The starting design is a 71-residue helical minibinder directed at the chloroplast ATP synthase epsilon chain from Pentapetalae.

Target sequence: MTLNLCVLTHNRIVWDSEVKEIILSTNSGQIGVLPNHAPIATVVDIGILRIRLNDQWLTMALMGGFARIVNNEITIFGKDAEKGSDIDPQEAQQALEIAEANLRKAEGKRQTIEANLALRWARTRVKAINAIS

Starting design: MTFAELVEIFLDILKALGGDPDDIDEAFRILREAASIDDPKERRRILIKQALKFLDRVARRQARRRARRRR

The predicted pose of the binder on its target:
Amino acid sequence: MTLNLCVLTHNRIVWDSEVKEIILSTNSGQIGVLPNHAPIATVVDIGILRIRLNDQWLTMALMGGFARIVNNEITIFGKDAEKGSDIDPQEAQQALEIAEANLRKAEGKRQTIEANLALRWARTRVKAINAIS
Amino acid sequence: MTFAELVEIFLDILKALGGDPDDIDEAFRILREAASIDDPKERRRILIKQALKFLDRVARRQARRRARRRR
């Protein structure tokens, strides 16, 4: 039995195929989804989406969004999404260093909130490259 | 994935977030605007873009409401 996973952002389809299982980060914690999971619609947190094909796990960085699961169909509307395999390790590390510097330089509540979100995203992208280790 | 399926998903998420009657009115406005676009790729792009912005506002508002009830 399989699930049909579709991960969309406003400008592209990031994933559209059958999978065996996913592990998704929600605002209530991580959830594992197998075939015949009960219907749910939820907020998706910034974090790693783990996708199981047969015995292989793949990763995707999600910058938050929303998910609906019903009748073995999983649809994720992501604010941004990148497959771990598509992320350039050198660029991701540079982006992380920039995000860290920007947080150190941030002044005021708004800049600090924005810098923390950018840092969470940059860390998530780096983690998506390494999550299979 | 069809436009109709995307609409269904959008509305199911709104329902799960606890949208009020004003949110329903705004959702219809978003859907009508997207439905008026002839190009299927652009229609999908606009719907998803607008839905994400709107659902984020609803989610933040509902989180603030829950925090206030924790007195």

The binder lays helices 1 and 3 across a site made mostly of β-strands. Its L6, I9, I13, L17, L52 and L55 gather around the target's F66 and F77, while its E8 and D12 form salt bridges with target R68, and its D56 with target K79. Every structure and outcome here is a prediction, and none rests on a binding measurement.

## Positions 17 and 48

Binder L17 rests on target F66, and binder I48 on target L8 and H10. What follows from L to W at position 17 with I to S at position 48?

The design ranks far worse, with no reliable placement on the target. Tryptophan may crowd F66, or serine may be too small and polar for its niche.

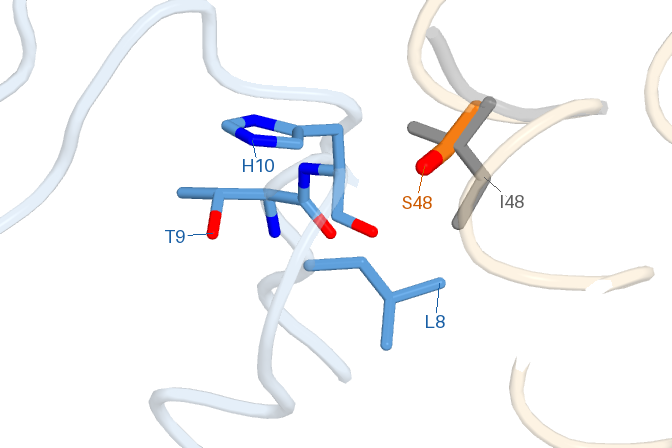
I to S at position 48 is overlaid on the earlier pose near target L8, T9 and H10, with the old side chain gray, the new one orange and the target blue. In every panel, a dashed line is a polar contact in that particular model; the description keeps to bonds found in a majority of the models.

## Positions 1 and 9

Binder M1 touches target C6 and T75, and binder I9 lies against target R68, T75 and F77. How do M to P at position 1 and I to V at position 9 fare?

The modelled interface improves, and this becomes the working design. P1 keeps only C6, while V9 retains isoleucine's partners. Binder L6 gains target L8, binder A59 gains target F66, and binder E8 loses its salt bridge. Smaller side chains may let the helices settle closer, though neither substitution is tested alone.

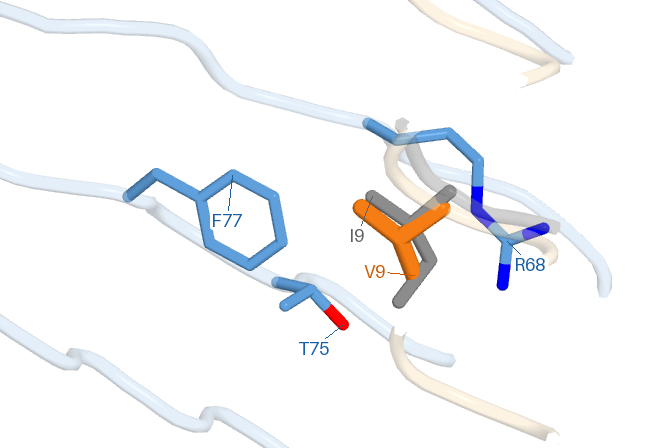
I to V at position 9 is shown with target R68, T75 and F77.

## Positions 49 and 52

Binder K49 grazes target H10, while binder L52 nestles among target F66, F77, G78 and K79. What about K to H at position 49 with L to E at position 52?

Predicted binding is greatly reduced, and no dependable pose emerges. Burying a charge between aromatic rings is the likely cost, although histidine may contribute.

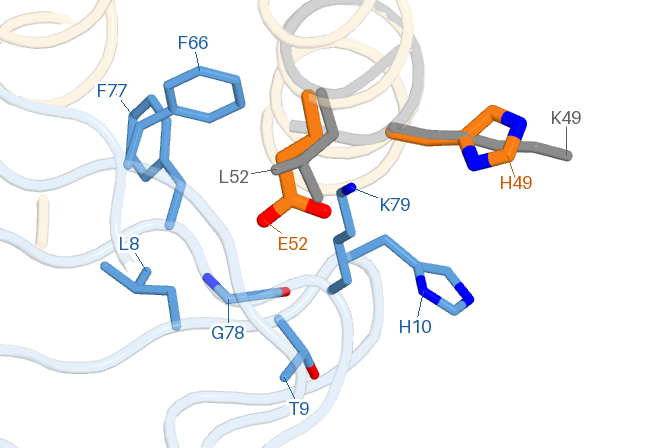
L to E at position 52 and K to H at position 49 are overlaid on the earlier pose near target H10, F66, F77 and K79.

## Positions 6 and 56

Binder L6 contacts target L8 and F77, and binder D56 pairs with target K79. What is the effect of L to F at position 6 and D to G at position 56?

The calculation strongly disfavors the pair and cannot place the binder with confidence. Glycine removes the charge and tends to loosen helices, while phenylalanine may fit the leucine's space poorly.

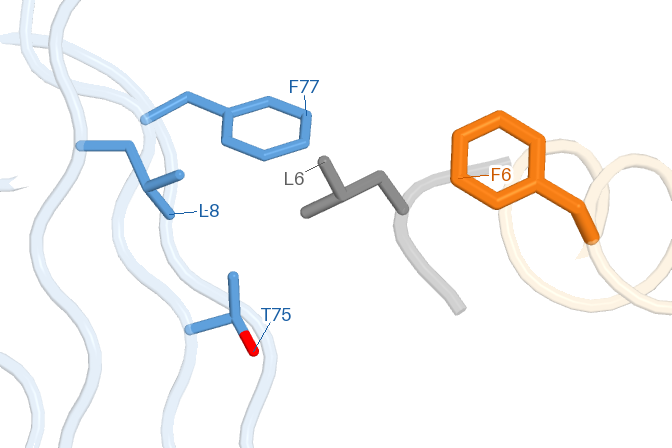
L to F at position 6 is overlaid on the earlier pose beside target L8, T75 and F77.

## Position 55

Binder L55 leans on target F66. What does L to A at position 55 do?

This substitution alone is predicted to diminish binding sharply, leaving the pose uncertain. Alanine suits a helix well, so the loss probably comes from missing hydrophobic bulk against F66 or within the binder.

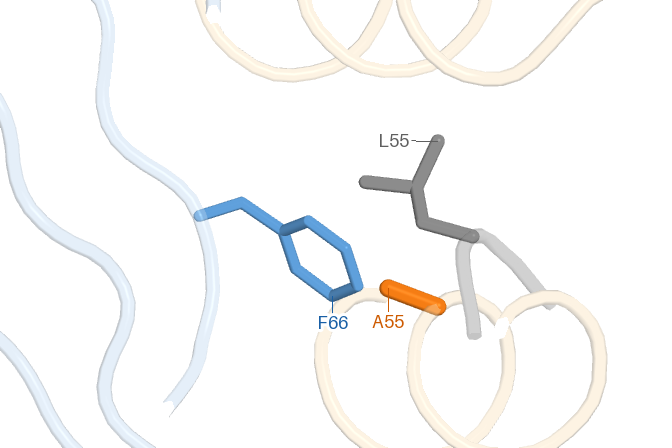
L to A at position 55 is shown beside target F66.

## Positions 6 and 16

Binder L6 meets target L8 and F77, and binder A16 meets target A41. How does the design respond to L to I at position 6 and A to K at position 16?

The modelled interface deteriorates badly. Both positions keep their partners, binder P1 gains target L8, and binder E8 regains its bridge to target R68, so the contacts do not explain the drop. Isoleucine's branching or lysine's charge beside a nonpolar residue may be responsible.

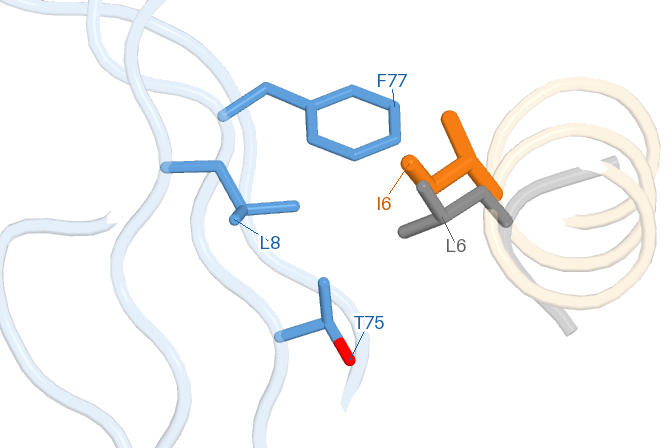
L to I at position 6 is shown with target L8, T75 and F77.

## Positions 10 and 45

Binder F10 only brushes target F77, and binder R45 lies against target H10. What comes of F to M at position 10 with R to K at position 45?

The design ranks much worse and has no trustworthy pose. The phenylalanine may support the binder's core, or arginine's flat tip may suit the histidine in a way lysine cannot.

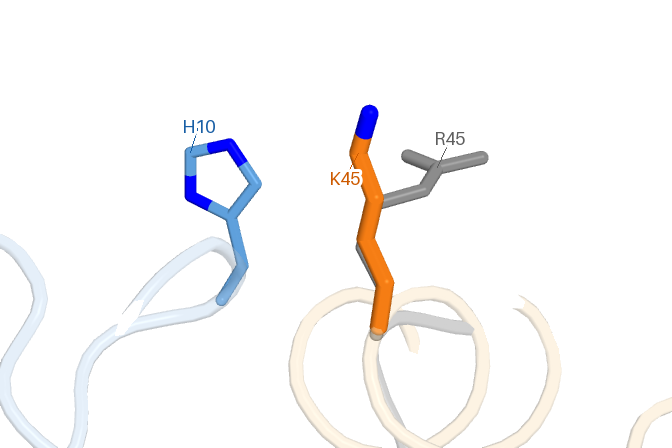
R to K at position 45 is overlaid on the earlier pose beside target H10.

## Positions 5 and 19

Neither binder E5, in helix 1, nor binder G19, in the following loop, makes lasting contact with the target. What happens with E to T at position 5 and G to A at position 19?

Predicted binding is improved, and both substitutions join the working design. Neither new residue engages the target, so any explanation is indirect. Alanine might, for example, stiffen the loop.

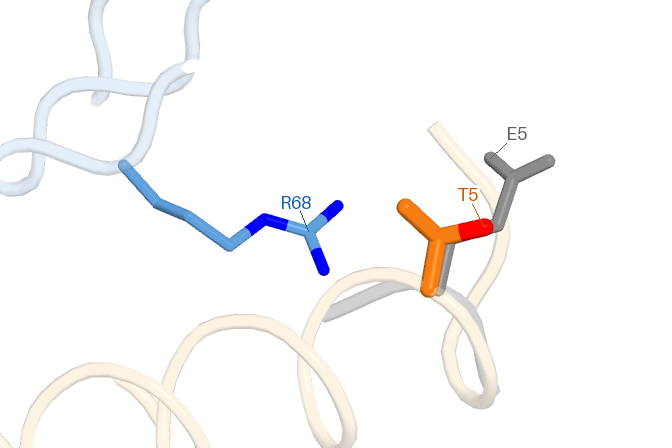
E to T at position 5 is shown with target R68.

## Positions 45, 52, 55 and 56

In helix 3, R45 touches target H10, L52 and L55 share target F66, and D56 bridges to target K79. What results from R to W at position 45, L to F at positions 52 and 55, and D to T at position 56?

The set is heavily disfavored by the calculation, which finds no convincing pose. The added rings may overfill this face just as a charge pair is removed.

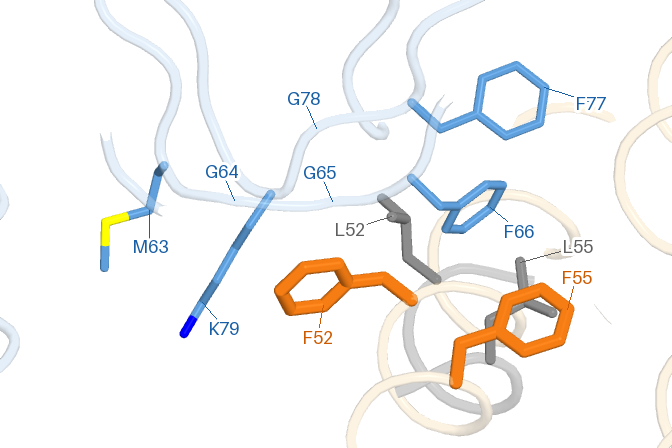
L to F at positions 52 and 55 is shown with target residues including F66, F77 and K79.

## Positions 8 and 12

Binder E8 now just skims target R68, while binder D12 lies against that arginine in a salt bridge. How do E to P at position 8 and D to L at position 12 perform?

Predicted binding falls steeply, and the binder's placement is unresolved. Proline disrupts a helix's backbone hydrogen bonds, and leucine cannot balance arginine's charge. Either could account for the result.

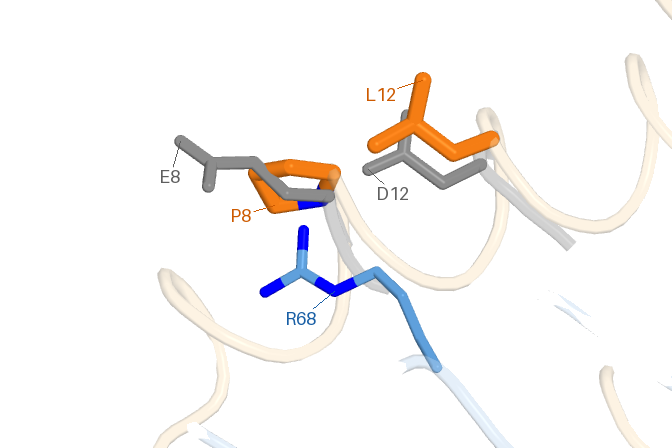
E to P at position 8 and D to L at position 12 are overlaid on the earlier pose near target R68.

## Positions 9 and 48

Binder V9 contacts target R68, T75 and F77, and binder I48 sits by target H10. What do V to E at position 9 and I to F at position 48 bring?

The design ranks far worse. E9 forms a salt bridge with R68 and a hydrogen bond to T75, and F48 spreads over target T9, H10, F77 and G78. However, binder P1 trades target C6 for target I13, binder L6 loses target L8, and binder I13 loses target A67. The new bonds may not repay the cost of burying a charge, or the ring may shift the helices.

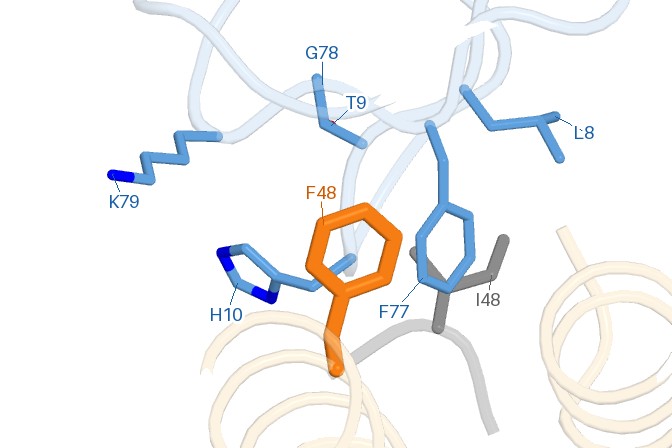
I to F at position 48 is shown with target L8, T9, H10, F77, G78 and K79.

## Position 8

Binder E8 has only a glancing contact with target R68. Where does E to Q at position 8 lead?

It is predicted to boost binding, and Q8 enters the working design. Glutamine touches R68 just as lightly, so the contacts offer no explanation. Removing a charge may ease repulsion from binder D12, a helical turn away.

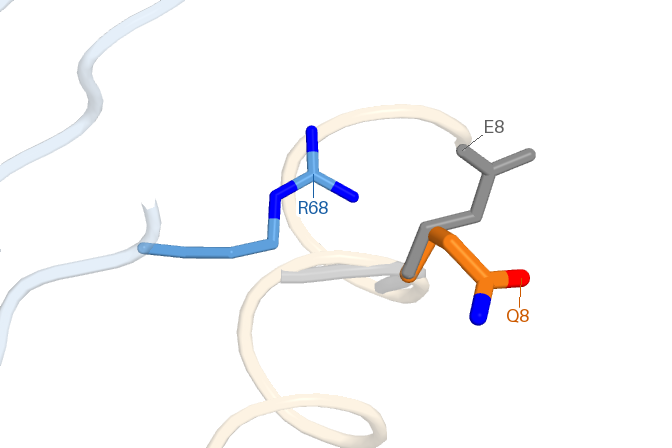
E to Q at position 8 is shown beside target R68.

## Positions 1 and 44

Binder P1 rests on target C6, and binder R44 on target I13. What is the outcome of P to R at position 1 with R to F at position 44?

The modelled interface deteriorates markedly. R1 keeps C6 and adds salt bridges to target D16 and E73, while F44 contacts target L8 instead of I13. Binder I48 moves from L8 to target T9 and F77. Exposed salt bridges often gain little over water, and may not offset the altered packing.

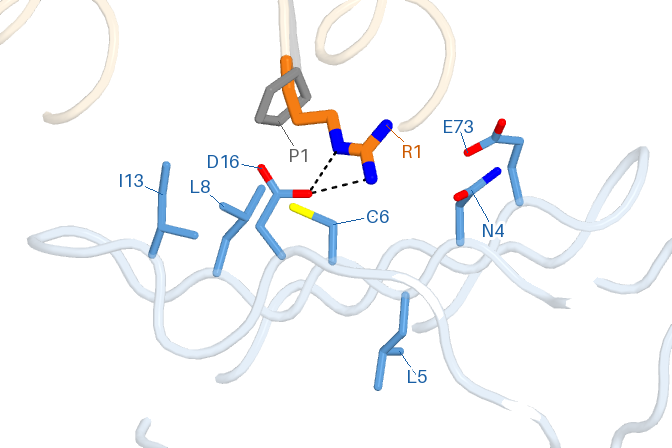
P to R at position 1 is shown with target residues including C6, D16 and E73.

## Position 58

Binder V58, in helix 3, has no stable contact with the target. How does V to A at position 58 compare?

The design ranks worse. A58 also stays clear of the target, but binder I13 loses target F77. The valine may help brace the helices from behind.

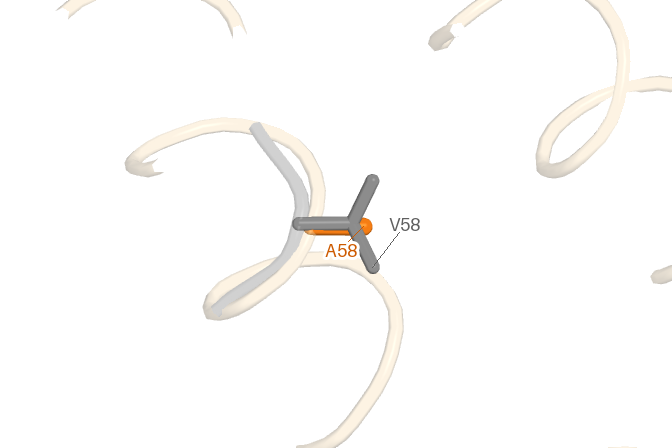
V to A at position 58 is shown with no target residue close enough to draw.

## Positions 25, 46, 54 and 71

Binder D25, I46, F54 and R71 all lack persistent target contacts. What follows from D to R at position 25, I to F at position 46, F to L at position 54 and R to Q at position 71?

The calculation favors the combination, which becomes the working design. The new residues remain off the interface, yet binder I13 gains target R68, and binder I48 exchanges target L8 for T9 and F77. Internal repacking is plausible, but no individual substitution can be credited.

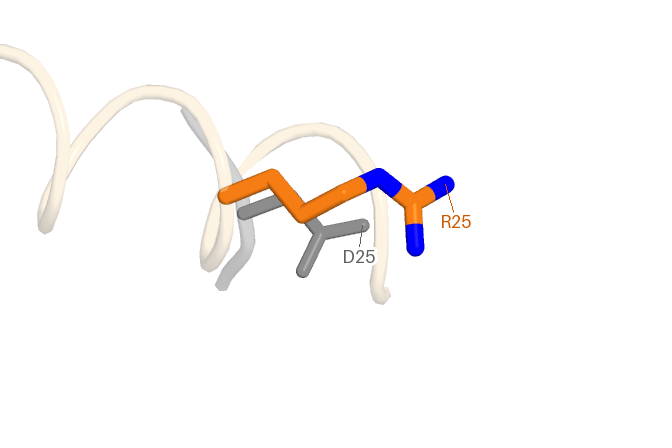
D to R at position 25 is shown with no target residue close enough to draw.

## Position 49

Binder K49 now lies against target H10. What does K to R at position 49 do?

Predicted binding is essentially unchanged, and the working design keeps lysine. Arginine makes the same contact, suggesting that either long, basic side chain serves here.

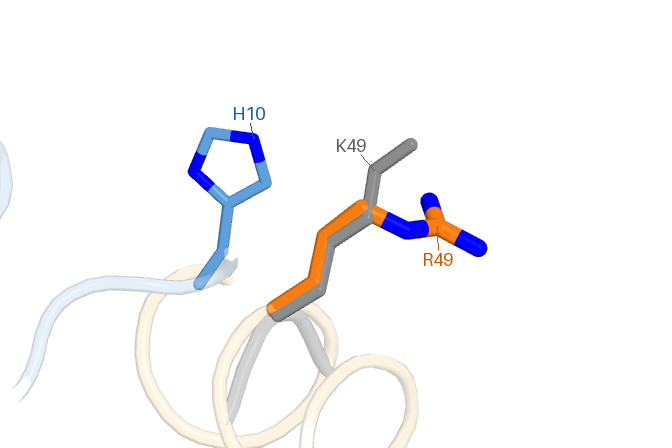
K to R at position 49 is shown beside target H10.

## What the target wants

The best design carries P1, T5, Q8, V9, A19, R25, F46, L54 and Q71. It ranks far better than the start, and its interface is modelled with confidence.

Final design: PTFATLVQVFLDILKALGADPDDIREAFRILREAASIDDPKERRRFLIKQALKLLDRVARRQARRRARRRQ

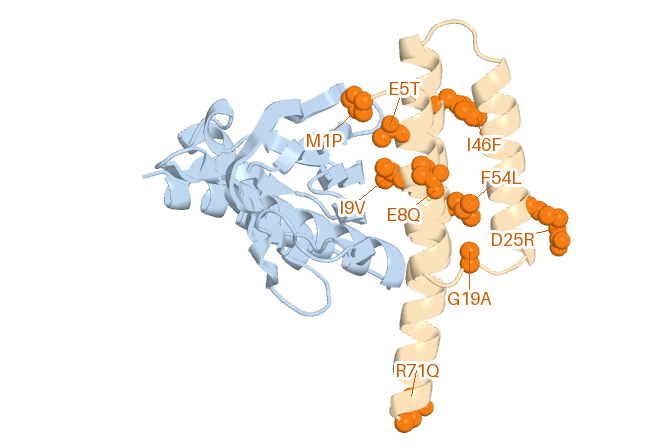
The final complex is shown with the target pale blue, the binder pale orange and side chains that differ from the start as orange spheres.

The predictions favor an aliphatic face over target F66 and F77, built from binder L6, V9, I13, L17, I48, L52 and L55, with small A16 and A59 at its margins. The evidence is clearest for L55, which was substituted alone. Around this face, they favor binder D12 opposite target R68, D56 opposite target K79, and neutral glutamine at position 8. Binder P1 covers target C6, R44 meets target I13, and R45 hydrogen-bonds to the backbone of target N11, while either lysine or arginine at position 49 suits target H10.

The calculations argue against shrinking L55 or the supporting V58. More tentatively, since these substitutions came in groups, they argue against charges or bulky rings in the aliphatic face, proline or glycine at the helical positions tried, and removing the acidic partners of target R68 and K79.